The target is a regulator of ribonuclease activity B domain-containing protein from Alteromonadaceae.

Target sequence: MLGIDTFPEDDQTSQILAEMAESGIDLSQEMKIDFIGAFEFKETAEEAIKIVESLVISGRQFETVKLAKPEFGGGVELIASLTLVPTQEVITEIDDAFTTCIENLRGYSDGWGVELEM

Starting nanobody, numbered sequentially along the chain: QVQLVESGGGLVQAGGSLKVSCAASGRTYIFPAMAWFRQAPGKEREFVSGIFWDGKTDYADSVKGRFTISRDNTKNTVSLQMDSLKPEDTAVYYCAATRRFSLGVTSPEDFQYWGQGTQVTVSS

Structure prediction before any mutation:
């Protein structure tokens, strides 16, 4: 494994970044990253847009925040995107702030992903 | 917004070959893993084969040596070459993709994106 055999959740972000690097992804480059929240109701998701747009995490703001309909299941996804060099510290700070915001609005954080071709 | 579209299914005689392909369109991510699952009537959806971004592959025991998975990261496509087909390979074949980097991508719950499926029928 990653040389750690005690806790699979010690630092999930570091494990994810290590897997990205091992897969040949150049982590020294800026990447467009989407943070995804799931909401049961569209109205709640619409209210969240302005709140998520107003988040400032260590001087960073999301570049876009928009809603999308998930391909499977019901509800609405909120997709908050920004471009950054992905480090463990930066991703964790943003993920924590995003998750706290989404959960306070009765949403659920559904992780993050790296957009292809941006 | 991610759409996976399978193609290449059809009817083939036992012992024959068939290639199914899947392309992602719309909003696309780096997919750390893409996979094929299949479902025969009256059975649960089962893992067939998976492939990671770096090209590492995994296969269900029932298809090892007969099926070959490949992907093209520049087009975000995945293909499954199926040789030496048997009637028990008859199923709807589903393409799946995950945007999350994780271990153990042989369970349907690990994938957020699914295609509509393509029918593969192997006659005796």
């Amino acid at each position: 494994m990653l040389g750690i055999d005690t806790f699979p959740e010690d630092d999930q972000t570091s494990q994810i970044l290590a897997e990205m690097a091992e897969s040949g992804i150049d982590l020294s480059q800026e990447m467009k990253i989407d943070f995804i929240g799931a909401f049961e109701f569209k109205e709640t998701a619409e209210e969240a847009i302005k709140i998520v747009e107003s988040l400032v995490i260590s001087g960073r703001q999301f570049e876009t925040v928009k809603l999308a309909k998930p391909e499977f299941g019901g509800g609405v996804e909120l997709i908050a995107s920004l471009t950054l060099v992905p480090t463990q510290e930066v991703i964790t700070e943003i993920d924590d702030a995003f998750t706290t915001c989404i959960e306070n609005l009765r949403g659920y954080s559904d992780g993050w992903g790296v957009e292809l071709e941006m | 917004q991610v759409q996976l579209v399978e193609s290449g299914g059809g009817l083939v005689q036992a012992g024959g070959s068939l290639k199914v392909s899947c392309a992602a369109s719309g909003r696309t991510y780096i997919f750390p893993a893409m996979a094929w699952f299949r479902q025969a009537p009256g059975k649960e959806r089962e893992f067939v084969s998976g492939i990671f971004w770096d090209g590492k592959t995994d296969y269900a025991d029932s298809v090892k040596g007969r099926f070959t998975i490949s992907r093209d990261n520049t087009k975000n496509t995945v293909s499954l070459q199926m040789d030496s087909l048997k009637p028990e390979d008859t199923a709807v074949y589903y393409c799946a993709a995950t945007r999350r980097f994780s271990l153990g991508v042989t369970s349907p719950e690990d994938f957020q994106y699914w295609g509509q499926g393509t029918q593969v029928t192997v006659s005796s």

All structures and binding effects here are predicted, not measured, and may be mistaken.

## R100E/F101L

In the binder's CDR3, R100 forms a salt bridge with target D110, while F101 rests against I16, E19, M20 and I25. Would R100E/F101L outcompete the starting design?

No, it is predicted to lose heavily, and it cannot be placed reliably on the target. Glutamate may repel D110, and leucine may cover the largely hydrophobic patch less fully. The starting design remains the running best.

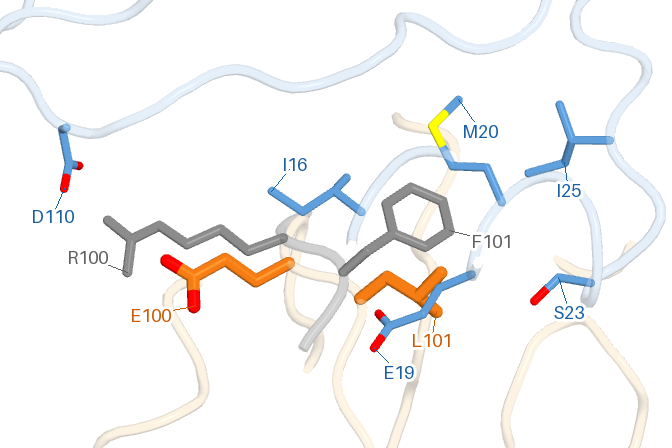
R100E/F101L is overlaid near target I16, E19, M20 and D110, with old side chains gray, new ones orange and target residues blue. Only one of the repeated predictions is pictured each time, with dashes for its possible hydrogen bonds; the discussion ignores those that don't recur across predictions.

## R27H/F101L

R27, in CDR1, pairs with target D34 and E115, though it lies near positively charged K66. F101 covers the patch around target I16. How would you sum up the binding consequence of R27H/F101L?

A steep predicted decline, again with an uncertain placement. Mostly neutral histidine would weaken the salt bridges. F101L recurs, which makes it suspect, but it is never tested alone.

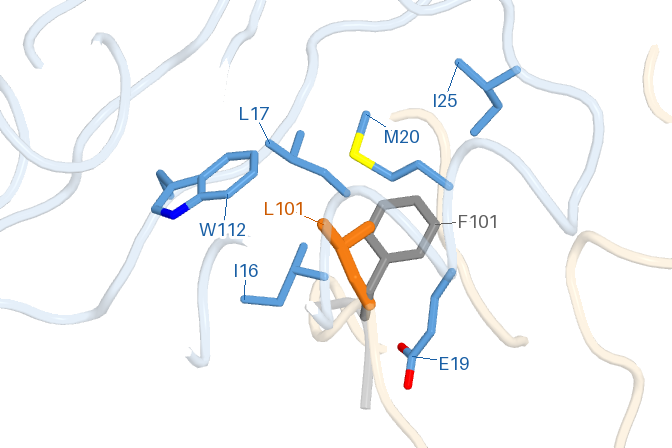
F101L is overlaid beside target I16, E19, M20 and I25.

## F52R/T106Y

Neither F52 in CDR2 nor T106 in CDR3 touches the target consistently. What is the expected binding outcome of F52R/T106Y?

Probably improved binding, and this becomes the running best. R52 only grazes target S23, and Y106 makes no lasting contact, so the contacts do not explain the gain. A positive charge may suit the nearby acidic helix.

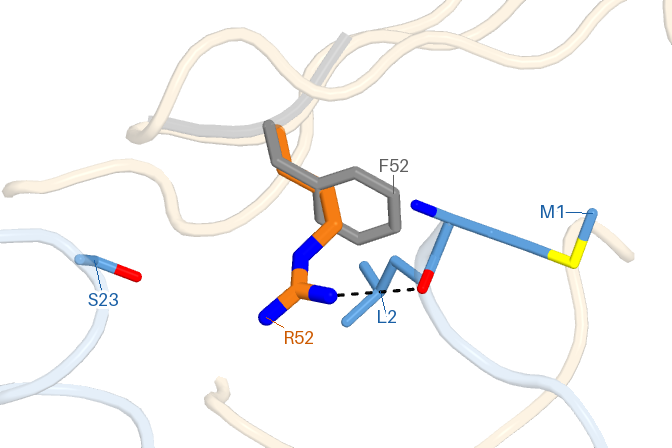
F52R is shown with target M1, L2 and S23.

## R27F/R99I

R27 pairs with target D34 and E115 and now also touches I79. R99, in CDR3, lies against target I36 and G113 and binds D110 through both charge and a backbone hydrogen bond. Would R27F/R99I outcompete the running best?

No, it would plausibly lose by a wide margin. F27 touches only target E115, I99 touches only I36, and the binder shifts. Hydrophobic side chains cannot replace salt bridges, which likely matters on this acidic surface.

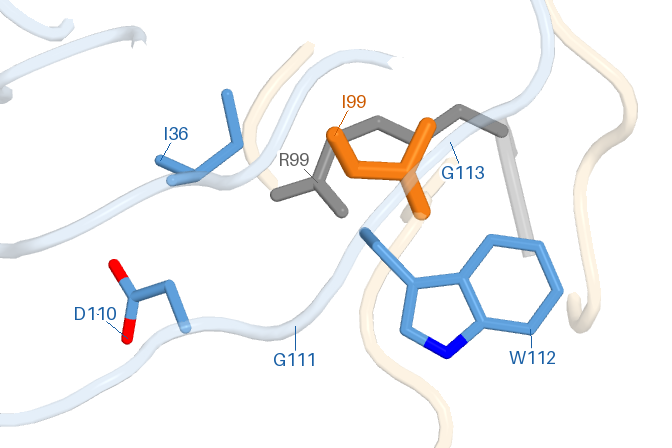
R99I is shown with target I36, D110 and G113.

## R100L/V105A

In CDR3, R100 makes a salt bridge and a backbone hydrogen bond with target D110, while V105 has no regular partner. In brief, what does R100L/V105A do to binding?

Essentially nothing, by prediction, and the running best stays. L100 gives up D110 and just brushes target W112. This salt bridge appears dispensable, perhaps because binder R99 also engages D110.

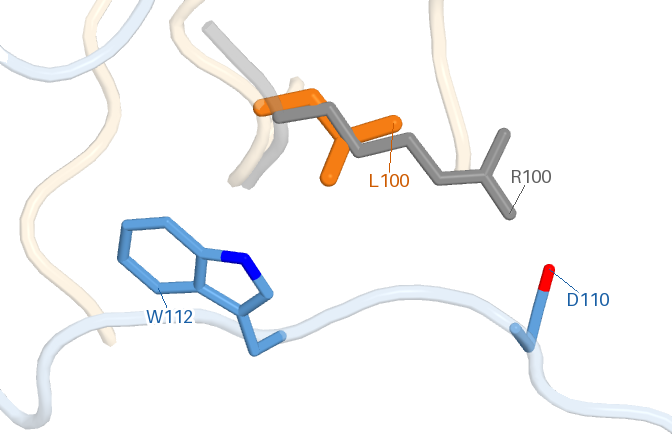
R100L is shown beside target D110 and W112.

## T28S/Y29I

In CDR1, T28 shares a backbone hydrogen bond with target L116. Y29 hydrogen-bonds to target D34 and lies across G113, V114 and E115. What binding outcome is expected from T28S/Y29I?

Probably much diminished binding, with no dependable placement. Serine could keep the backbone bond, but isoleucine has neither tyrosine's hydroxyl nor its flat ring. That makes Y29I the likelier cause, though it is not isolated.

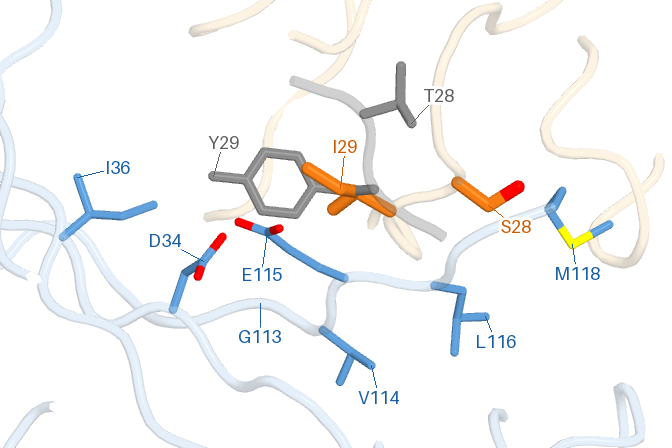
T28S/Y29I is shown near target D34, G113, V114, E115 and L116.

## W53Y/D54S

In CDR2, W53 touches target S23 and L116, and D54 touches S23. Would W53Y/D54S outcompete the running best?

Yes, plausibly by a wide margin, and it becomes the running best, keeping F52R/T106Y. The binder shifts, and Y53 settles against target E19, M20, S23 and I25. S54 hydrogen-bonds to E19 through both backbone and side chain, and touches E22. Binder I30 and P32 also gain contact with target M20 and I16, respectively.

Removing a negative charge beside the glutamates, together with slimming the ring, probably lets CDR2 fit the helix more closely. Neither substitution can take the credit alone.

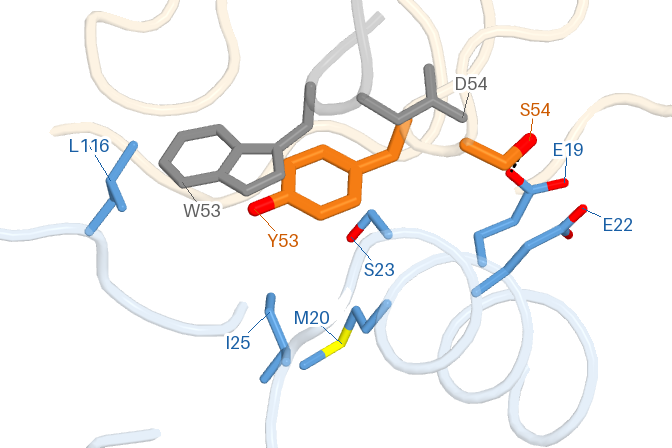
W53Y/D54S is shown with target E19, M20, E22, S23 and I25.

## T28R/L103G

T28 now leans on target L116 as well as bonding to its backbone. L103, in CDR3, has no consistent contact. How would you sum up the effect of T28R/L103G on binding?

A predicted decline. R28 keeps the L116 contacts and reaches target M118, while G103 skims Q15. Binder F101 loses target E19, but other contacts appear, so the cause is unclear. Glycine may loosen CDR3.

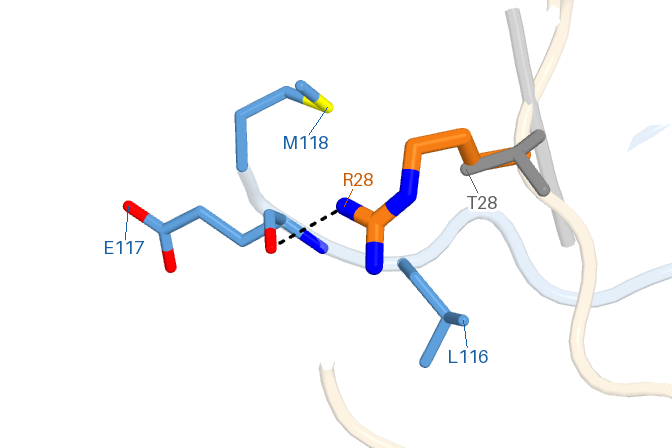
T28R is shown beside target L116, E117 and M118.

## R52P/K56R

In the running best, CDR2 now makes salt bridges from R52 to target E19 and from K56 to target E22. What is the expected binding outcome of R52P/K56R?

Probably far weaker binding, and the binder's position becomes uncertain. Arginine preserves the charge at 56, whereas proline removes it at 52 and constrains the backbone. R52P is therefore the more plausible cause.

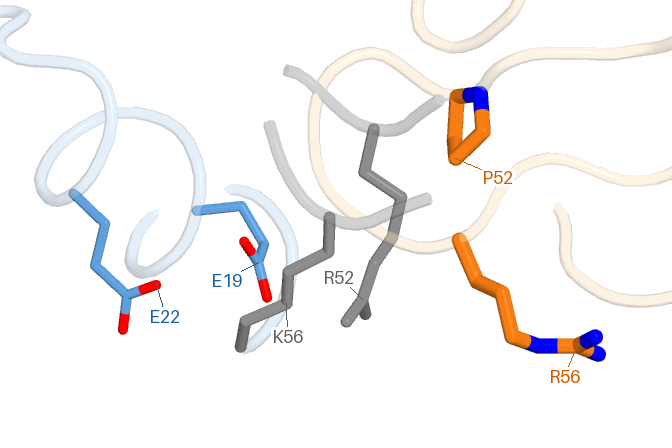
R52P/K56R is shown near target E19 and E22.

## Y29W/Y113I

Y29 hydrogen-bonds to target D34 and covers G113 through E115. The binder's own Y113, in CDR3, has no persistent contact. Would Y29W/Y113I outcompete the running best?

No, it is predicted to fall far behind. W29 keeps the same contacts, but binder T28 and N76 stop resting on target L116, and R99 loses a hydrogen bond to the backbone of target W112. These changes hardly explain so large a drop. The bigger ring may displace its neighbors, or Y113 may support CDR3.

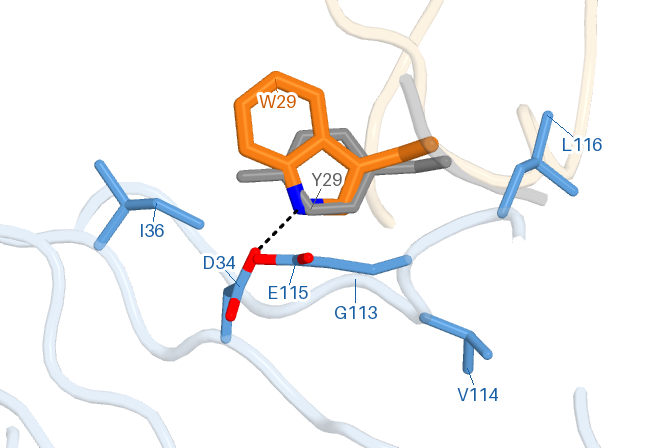
Y29W is shown with target D34, G113, V114 and E115.

## R52F/Y53R

R52 pairs with target E19, and Y53 nestles against E19, M20, S23 and I25. In brief, what does R52F/Y53R do to binding?

It brings a sharp predicted decline, and no credible complex emerges. In effect, the charge and the ring trade places. Position 52 loses its salt bridge and arginine may suit M20 and I25 poorly, suggesting that placement matters more than overall charge.

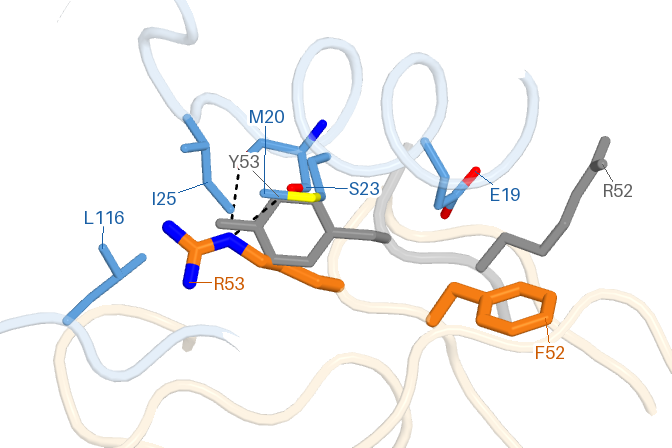
R52F/Y53R is shown near target E19, M20, S23 and I25.

## T28L/Y53T

T28 holds target L116 by backbone bonding and close contact, while Y53 covers the helix end around target M20 and S23. What binding outcome is expected from T28L/Y53T?

Probably greatly diminished binding, without a trustworthy placement. Threonine seems too short to fill the space of the Y53 ring, although leucine could also disturb CDR1.

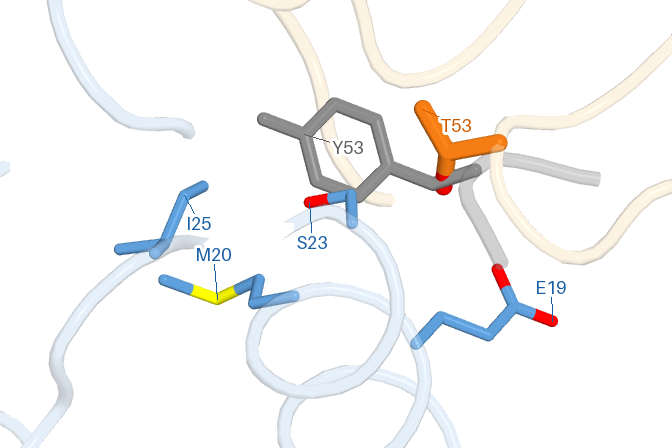
Y53T is shown near target E19, M20, S23 and I25.

## R27I/Y29S

R27 bridges to target D34 and E115, despite nearby K32 and K66. Y29 bonds to target D34 and spans G113 through E115. Would R27I/Y29S outcompete the running best?

No, it would plausibly lose badly. I27 makes no sustained contact, S29 only brushes target V114 through L116, and the binder shifts. Both links to D34 disappear, which likely outweighs any relief from escaping the lysines.

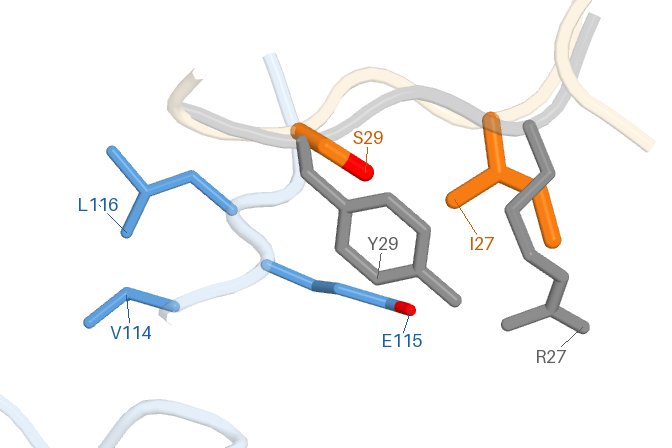
R27I/Y29S is shown with the two designs superimposed near target V114, E115 and L116.

## T28W/Y29H

T28 bonds to the backbone of target L116, and Y29 links to target D34 while lying along G113 through E115. How would you sum up the binding consequence of T28W/Y29H?

A large predicted decline. W28 touches target L116 and M118 but loses the backbone bond, and H29 makes only glancing contacts. Binder Y53 and S54 also lose some hold on target E19. Histidine may be too short to reach D34 well, and tryptophan may pry CDR1 away.

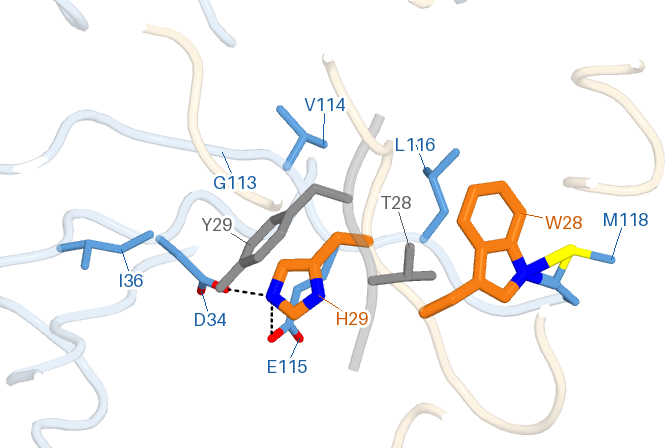
T28W/Y29H is shown with target D34, V114, E115, L116 and M118.

## Y29F/R100E

Y29 hydrogen-bonds to target D34, and R100 pairs with target D110. What is the expected binding outcome of Y29F/R100E?

Probably much weaker binding, with the placement left in doubt. Phenylalanine keeps the ring but lacks the hydroxyl for D34. Since leucine was tolerated at 100, any harm from glutamate more likely reflects repulsion than the missing salt bridge.

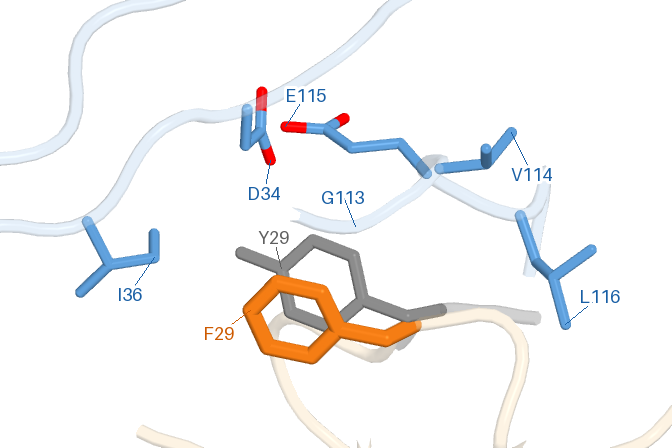
Y29F is shown near target D34, G113, V114 and E115.

## Y29F/Y53W

Y29 bonds to target D34, while Y53 sits against target E19, M20, S23 and I25. Would Y29F/Y53W outcompete the running best?

No, a heavy loss is predicted, and no reliable complex emerges. The recurrence of Y29F suggests that the hydroxyl matters. However, tryptophan, which was accommodated at 53 earlier, may no longer fit the shifted interface.

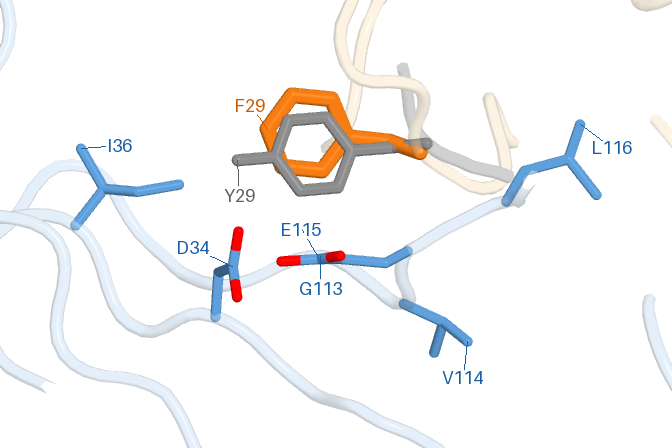
Y29F is overlaid near target D34, G113, V114 and E115.

## What the predictions favor

The overall best design carries F52R/W53Y/D54S/T106Y. It has a confidently modelled interface and is predicted to bind far better than the start.

Final sequence: QVQLVESGGGLVQAGGSLKVSCAASGRTYIFPAMAWFRQAPGKEREFVSGIRYSGKTDYADSVKGRFTISRDNTKNTVSLQMDSLKPEDTAVYYCAATRRFSLGVYSPEDFQYWGQGTQVTVSS

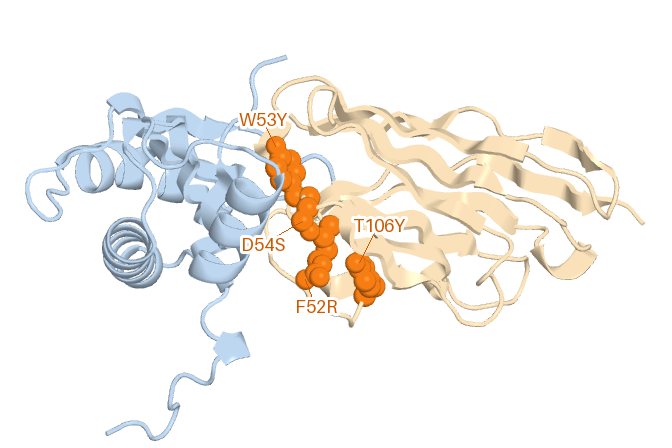
The final complex shows the target in pale blue, the binder in pale orange and the substituted side chains as orange spheres.

On the target's strands and adjoining loop, the predictions favor arginine at binder position 27 for D34 and E115, and at 99 for D110. Binder T28 and I30 bond to the backbone of target L116 and V114. Between them, tyrosine at 29 offers both a flat ring and a hydrogen bond to D34, and every variant replacing it fares far worse.

Against the target's helix, the predictions favor positive residues at binder positions 52 and 56 for E19 and E22, and a small, neutral hydrogen-bond donor at 54. They also favor tyrosine at 53 over target M20 and I25, and phenylalanine at 101 against I16. Binder position 100 tolerates leucine, and Y106 has no evident contact role.

The predictions argue against acidic side chains facing the target's carboxylates, losing the charge at 27, 52 or 99, shrinking the contacting rings, and adding bulk at 28. Because the substitutions all come in pairs, these preferences for individual positions remain inferences.